The problem at this site was to cover a largely nonpolar helical surface while accommodating the charged and polar side chains around it. The target was an importin N-terminal domain-containing protein from fabids, and the binder a three-helix minibinder of 66 residues.

Target sequence: MTQLLKDLSSNQLHRSVKPPIFSCFGDLALAIGENFEKYLMYAMPMLQSAAELSAHTSGVDDDMIEYTNTLRNGIMEAYSGILQGFKGSPKTQLLMPYAPHVLQFLDSLYIEKDMDDLVIKTAIGLLGDLADTLGSAVGPLIMQSMSAKEFLNECLMSDDPSIKESAEWVKIAISRATNF

Starting binder: GKSVSEAIKEVLKRLQEKAKKYGIEFPKKEFEYFFKILDDDDDDDIDKKAELLFKFLERILSFESD

Here is the predicted structure of the unmutated complex.
């Protein structure tokens, strides 16, 4: 294994490998549950850095916009998988320090007004996963978010039945996190 | 329930599916070698297999070329 990792580090890799690799952090967290704890301090800074780099699309050309949305989706799939992997565990509170960063990312995406439909669907699902997994501990952060309420309301009124259905579940999850 | 070896194999299958979905080419030889290491059904290596997979993914992300 060490030699394999060394061989990979000597190769040049395209940026296009990042979105599925980030998404795979979520898949790993789903597979091992709360045992993902020891990887949080490594995974979350990488996700936060990638989120900050992909939050804005001003001045990028069309192929970079497509890549950026792919990266955004991979980052959000990672966050969702990590949240779901911890759900029901006594260790879910370990995710609270990262919740503000996730909400800040979602706010930035909403402000940019350039999400494609897949990113919108993944983003509303992630907002729901925050509320569902962290419960009342995250309720105040969601209520303080610059855009979460407006984003939810737009998704509730979406012409896309899949987005609308997700938003209806998210409304319930947020209601539980803020009222119960 | 489900063995951790089976869970890790499923994560790798999803990684391959996501690579295909996004039109991305991973280094085939390194991925095939890694699949061989993880294909062991020894459940006593659960934490070891998860650590190897995480380090593999982390390393790939650390050497991105822009």
């Amino acid at each position: 294994m060490t030699q394999l990792l060394k061989d990979l580090s000597s190769n040049q890799l395209h940026r296009s490998v990042k979105p599925p690799i980030f998404s795979c952090f979520g898949d790993l967290a789903l597979a091992i549950g709360e045992n993902f704890e020891k990887y949080l301090m490594y995974a979350m800074p990488m996700l936060q850095s990638a989120a900050e780099l992909s939050a804005h699309t001003s001045g990028v050309d069309d192929d970079m916009i497509e890549y950026t949305n792919t990266l955004r989706n991979g980052i959000m799939e990672a966050y969702s998988g990590i949240l779901q992997g911890f759900k029901g565990s006594p260790k879910t509170q370990l995710l609270m320090p990262y919740a503000p960063h996730v909400l800040q990312f979602l706010d930035s995406l909403y402000i940019e007004k350039d999400m494609d439909d897949l990113v919108i669907k993944t983003a509303i699902g992630l907002l729901g996963d925050l509320a569902d997994t962290l419960g009342s501990a995250v309720g105040p952060l969601i209520m303080q978010s610059m855009s979460a309420k407006e984003f939810l309301n737009e998704c509730l009124m979406s012409d896309d039945p899949s987005i609308k259905e997700s938003a209806e579940w998210v409304k319930i999850a947020i209601s539980r996190a803020t009222n119960f | 329930g489900k063995s951790v070896s089976e869970a890790i194999k499923e994560v790798l299958k999803r990684l391959q599916e996501k690579a295909k979905k996004y039109g991305i080419e991973f280094p085939k030889k390194e991925f095939e070698y890694f699949f061989k290491i993880l294909d062991d059904d020894d459940d006593d290596d659960i934490d070891k297999k998860a650590e190897l997979l995480f380090k593999f993914l982390e390393r790939i992300l650390s050497f991105e070329s822009d």

Structures and outcomes alike were computed rather than measured, with each effect read from a comparison of predicted interfaces. Every step mutated the incumbent, the best design so far, and was judged against it.

## Step 1: K18L, E64R

For K18L with E64R, the predicted outcome was essentially unchanged affinity, so the starting design remained the incumbent. Binder K18 had hydrogen-bonded to target S23 and formed a salt bridge with D27, while binder E64 lay against target K18. Leucine can make neither polar bond, but the variant could not be placed reliably, leaving its contacts unknown.

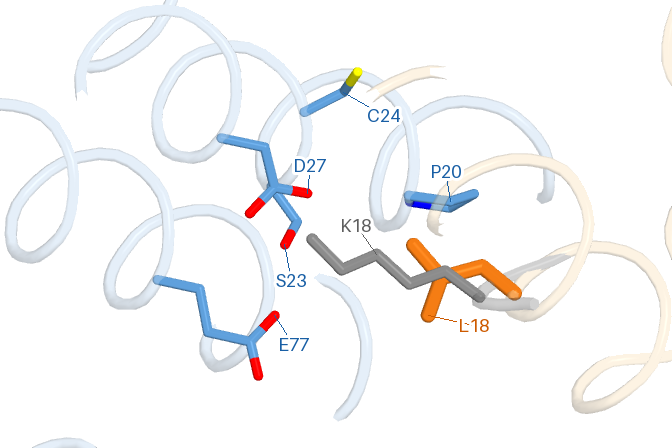
K18L overlaid on the earlier pose, with the old side chain gray, the new one orange and target residues, including S23 and D27, blue. Dashes in these pictures mark polar contacts in a single prediction; a bond that most other predictions lack is treated as absent in the text.

## Step 2: I8E, F63T

The binder was modified through I8E and F63T, and its predicted affinity fell. Binder I8 had grazed target L28, and F63 had rested on target S9. Both mutations removed nonpolar surface, a plausible cost, although no dependable pose was available to show it.

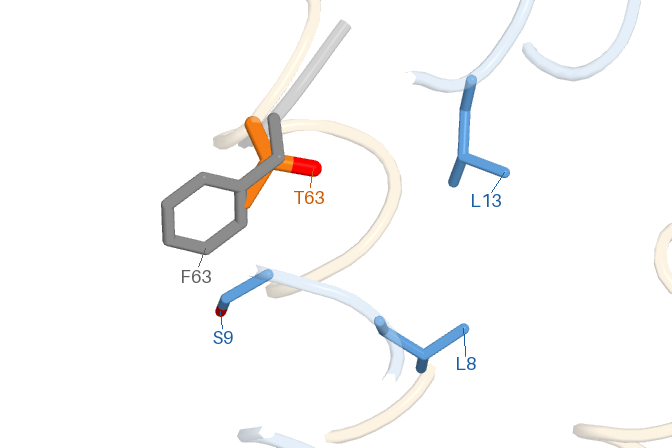
F63T beside target L8, S9 and L13.

## Step 3: I24H, E30P, L57K

As a result of I24H, E30P and L57K, computed affinity decreased. The original residues had met target S16, V17 and P20 (I24), L4 and L8 (E30), and I21 and F25 (L57). The new geometry was uncertain, but a lysine facing nonpolar residues and a proline in helix 2 were both likely liabilities.

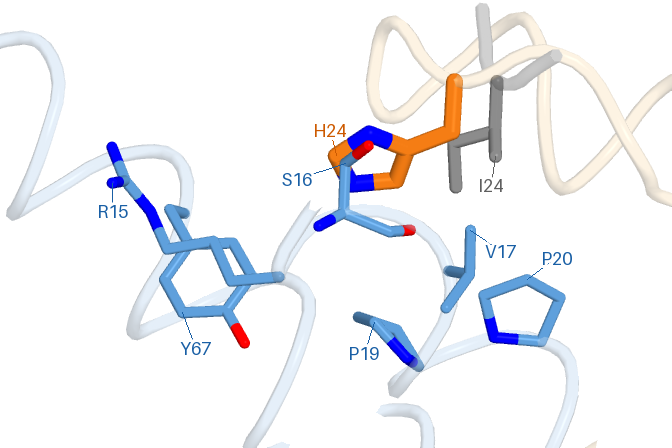
I24H overlaid on the earlier pose, near target S16, V17 and P20.

## Step 4: E30L, F56Y, I60E

Should the binder carry E30L, F56Y and I60E, its affinity was expected to fall. Binder E30 and F56 had together covered target L4, L5 and L8, and I60 had sat against target L13 and I21. Burying a carboxylate there would probably be costly, though three mutations and an unresolved pose allowed no firm attribution.

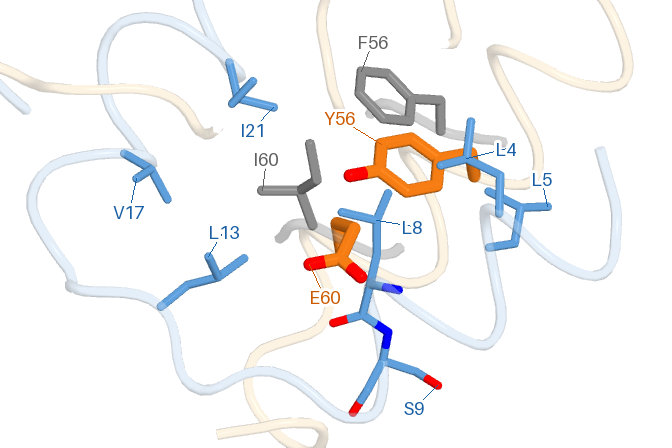
I60E and F56Y overlaid on the earlier pose, near target L5, L8, L13 and I21.

## Step 5: I46P

For I46P, the prediction was no real change in affinity. Binder I46, in helix 3, had no steady partner, and proline only brushed target Y39, so little seemed at stake in this pose. The mutation was not kept.

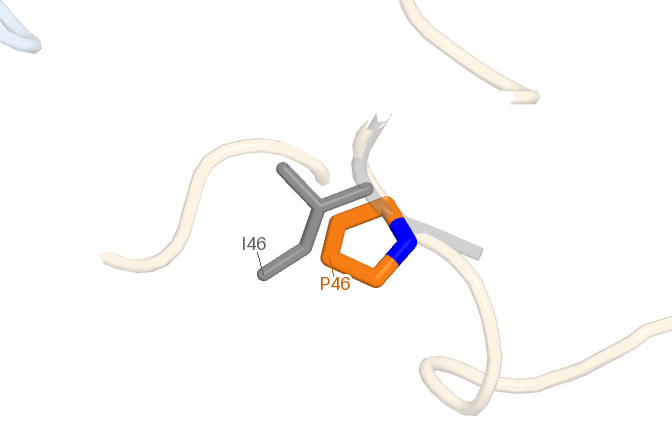
I46P, with the old binder overlaid on the new pose.

## Step 6: Y22E, F26H

Y22E and F26H were introduced, and modelled affinity fell. Binder Y22 had touched target P20 and T70 and hydrogen-bonded to N73, while F26 had covered target V17, P20 and I21. More polar replacements may have suited that patch poorly, but their placement was too uncertain to tell.

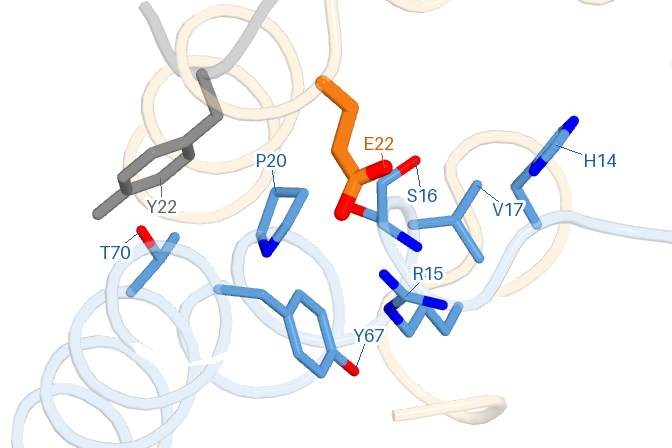
Y22E overlaid on the earlier pose, near target V17, P20 and T70.

## Step 7: Y22L, I60V, F63L

With Y22L, I60V and F63L, predicted affinity held, and the starting design stayed. Binder L22 kept target P20 but lost T70 and the N73 hydrogen bond. V60 retained target L13 and I21 and added L8, while L63 reached target L8 and L13 as well as S9. Gains and losses may have cancelled.

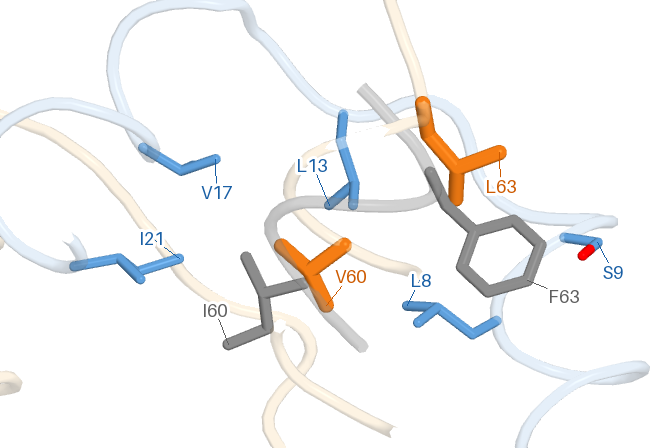
I60V and F63L beside target L8, S9, L13 and I21.

## Step 8: A19F

Should the binder carry A19F, its affinity was expected to rise sharply, and this variant became the incumbent. Alanine in helix 1 had scarcely reached target P20, whereas phenylalanine lay across V17, P20 and I21. The ring presumably filled space left over this hydrophobic patch, shielding it from water.

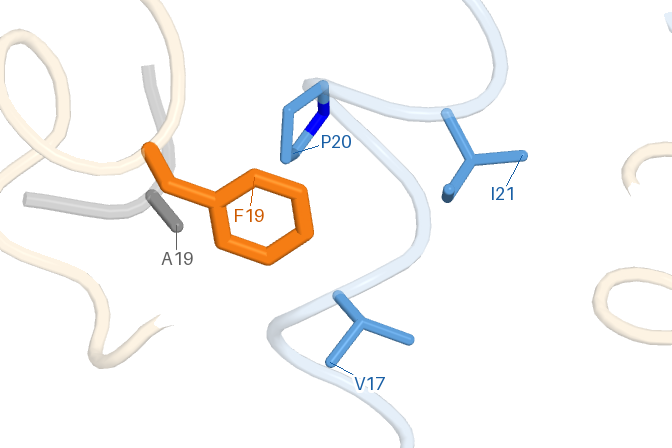
A19F beside target V17, P20 and I21.

## Step 9: I46L, L57A

For I46L with L57A, the predicted outcome was a large loss of affinity. In the incumbent, I46 touched target I32, a contact leucine failed to keep. Binder L57 had spanned target I21, C24 and F25, but alanine reached only F25. A cavity in the middle of the interface seemed the likelier cause, although the two mutations were not separated.

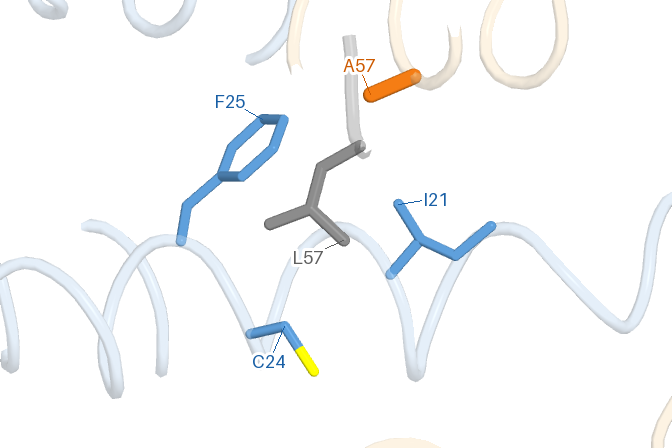
L57A beside target I21, C24 and F25.

## Step 10: E64V

The binder was modified through E64V, and its computed affinity held steady. Binder E64, in the tail, now had no stable contact, while valine leaned on target R15 and K18. Binder F63 gained a backbone hydrogen bond with target L13, but E58 lost target M46. The exchange brought no clear benefit and was not kept.

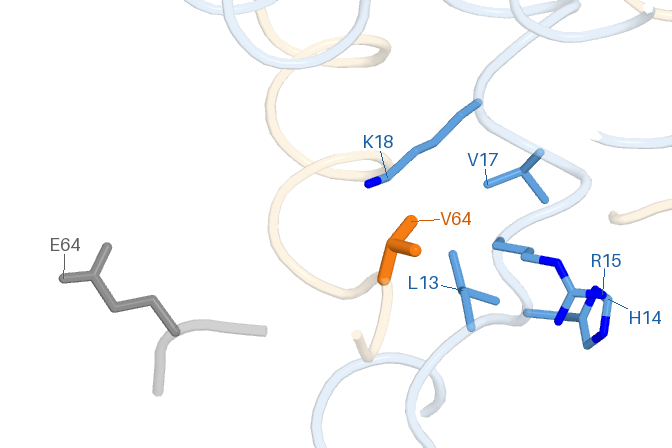
E64V near target L13, R15 and K18, with the old binder overlaid on the new pose.

## Step 11: F19V, Y22L

As a result of F19V and Y22L, predicted affinity decreased. Valine lost the ring's hold on target V17, P20 and I21, probably because it was too short. Binder L22 touched only target S16, giving up tyrosine's packing and its hydrogen bonds to target N73 and E77. Either loss could have contributed.

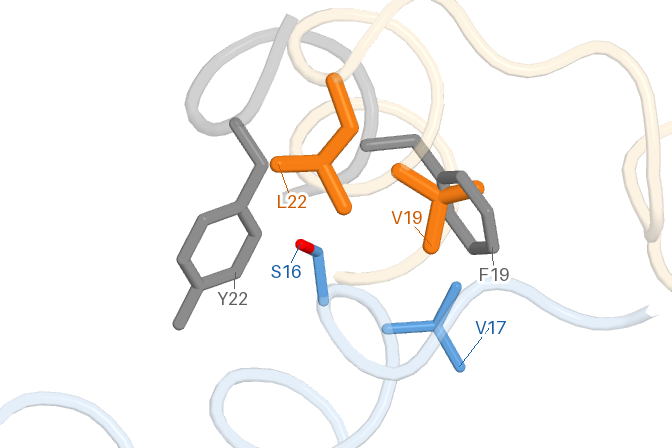
Y22L and F19V near target S16 and V17, with the old binder overlaid on the new pose.

## Step 12: K13Q, A50G

A binder carrying K13Q and A50G was expected to bind more tightly, and it became the incumbent. Binder position 13 had no steady contact before or after. A50 had touched target I32, whereas glycine just skimmed Y39. Elsewhere, binder Y22 gained target S23 and a hydrogen bond to the G74 backbone, while L15 lost target P20 and I21. These mixed changes did not clearly explain the gain.

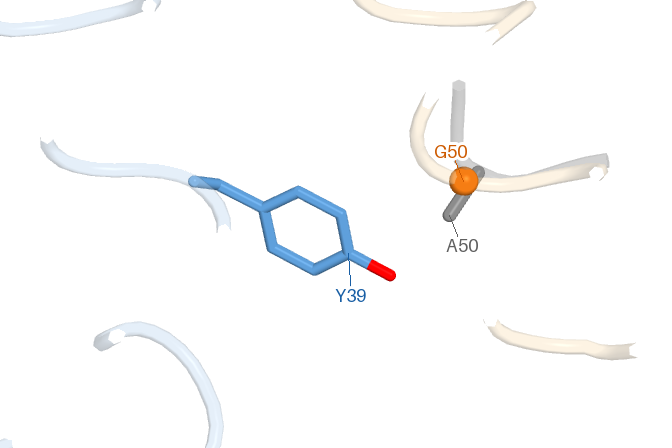
A50G near target Y39, with the old binder overlaid on the new pose.

## Step 13: K18R, Y22E

For K18R with Y22E, the prediction was a loss of affinity. Arginine kept target P20 but not lysine's bonds to S23 and D27. Glutamate surrendered all of tyrosine's contacts, including the hydrogen bonds to target N73, G74 and E77. The pose shifted, and the contacts gained apparently failed to compensate.

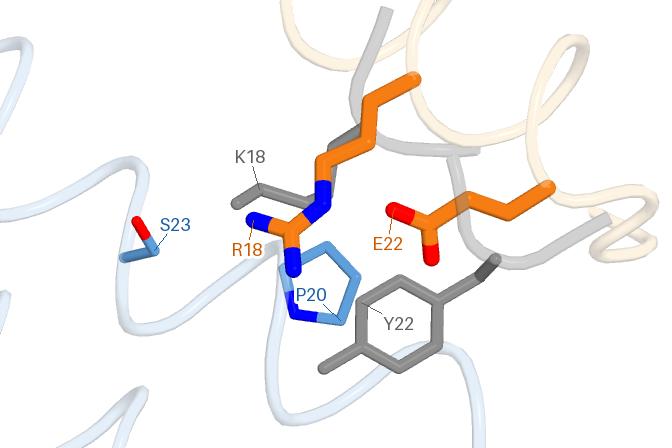
Y22E and K18R near target P20 and S23, with the old binder overlaid on the new pose.

## Step 14: L38Y, F54H, L61F

L38Y, F54H and L61F were introduced, and modelled affinity fell steeply. Binder F54 had nestled among target F25, F36, Y39 and Y42, of which histidine kept only Y42. F61 retained target K18, I21 and F22 but lost F25 and M46, and Y38 lost a marginal touch on target M1. Poorer packing around target F25 was a reasonable explanation, though no single mutation could be blamed.

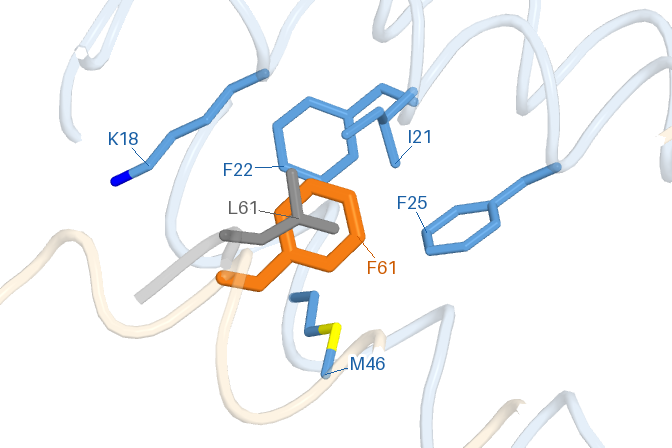
L61F beside target K18, I21, F22, F25 and M46.

## Step 15: F19D

As a result of F19D, computed affinity decreased greatly. Aspartate held none of the ring's contacts with target V17, P20 and I21, and the binder shifted. A short, charged side chain could presumably neither reach that patch nor repay the cost of shedding water beside it.

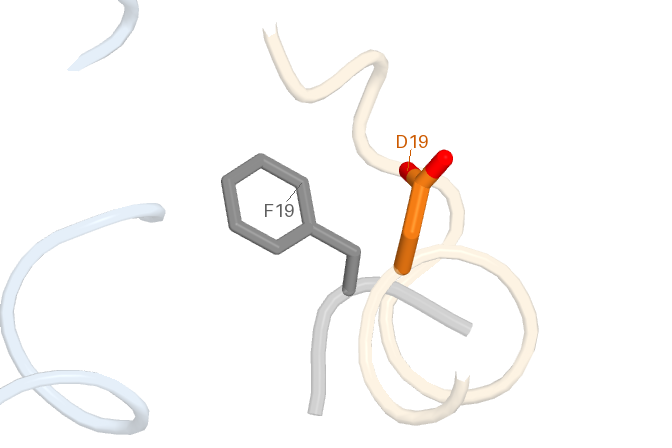
F19D, with the old binder overlaid on the new pose.

## Step 16: V11I, Y22E, E64V

Should the binder carry V11I, Y22E and E64V, its affinity was expected to rise, and all three were kept. Binder position 11 exchanged target L28 for C24 and D27, V64 met target R15 and K18, and E22 again had no steady partner. In a shifted pose, binder R14 replaced binder K18 in the salt bridge to target D27, and L15 regained target P20 and I21.

Y22E had appeared in losing combinations, and E64V alone had been neutral in an earlier incumbent. The gain may therefore have come from helix 1 settling differently, but V11I was never isolated and could not be given the credit.

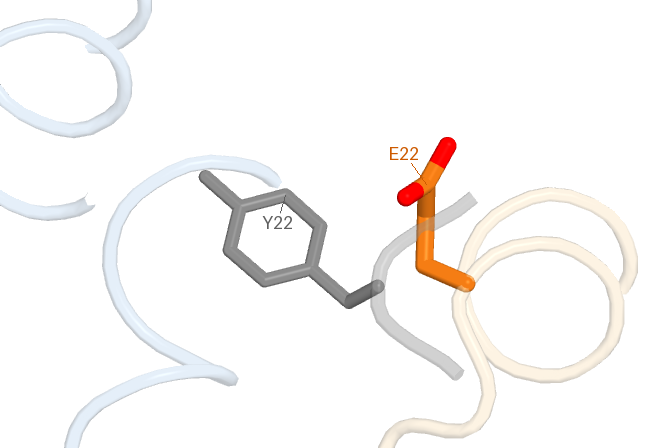
Y22E, with the old binder overlaid on the new pose.

## Step 17: K36D

For K36D, the predicted outcome was a loss of affinity. Neither residue at this helix 2 position steadily touched the target, so direct contacts offered no explanation. Binder P27 and S65 lost their contacts with target L13 while F26 gained one, suggesting an indirect effect of the charge reversal.

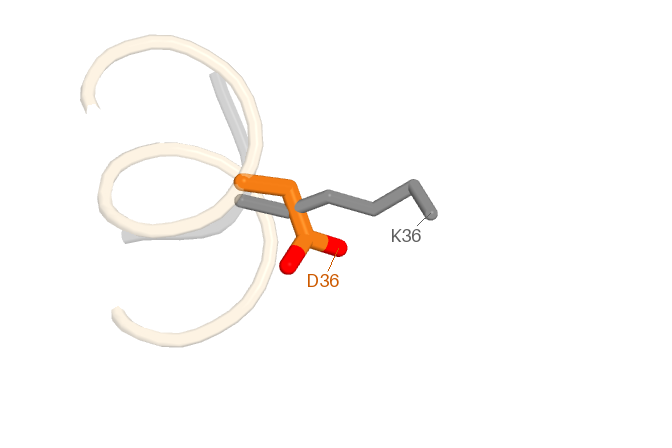
K36D on the binder.

## What the target favored

The best design came from step 16. It carried V11I, K13Q, A19F, Y22E, A50G and E64V, had a confidently modelled interface, and was predicted to bind far better than the start.

Final binder: GKSVSEAIKEILQRLQEKFKKEGIEFPKKEFEYFFKILDDDDDDDIDKKGELLFKFLERILSFVSD

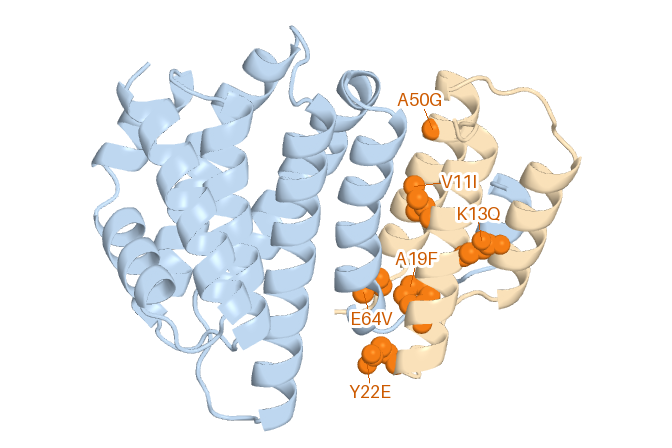
The final complex, with the target pale blue, the binder pale orange and side chains that differ from the start as orange spheres.

Above all, the predictions favored a large hydrophobic side chain at binder position 19, covering target V17, P20 and I21, with binder L15 alongside. On helix 3 they favored keeping F54 among the target's aromatics, and the aliphatic L57, I60 and L61 along target L13, I21 and F25, although that evidence came from combined mutations.

Around this core, the best model placed binder I11 against target C24 and D27, paired binder R14 and D47 with target D27 and K38 respectively, and joined the backbone of binder F63 and S65 to the target's N11 to L13 loop. Binder positions 18, 22 and 64 tolerated change in some contexts. The predictions argued against reversing the charge of binder K36, and most consistently against small, polar or charged replacements over the hydrophobic core, especially at binder positions 19, 54 and 57.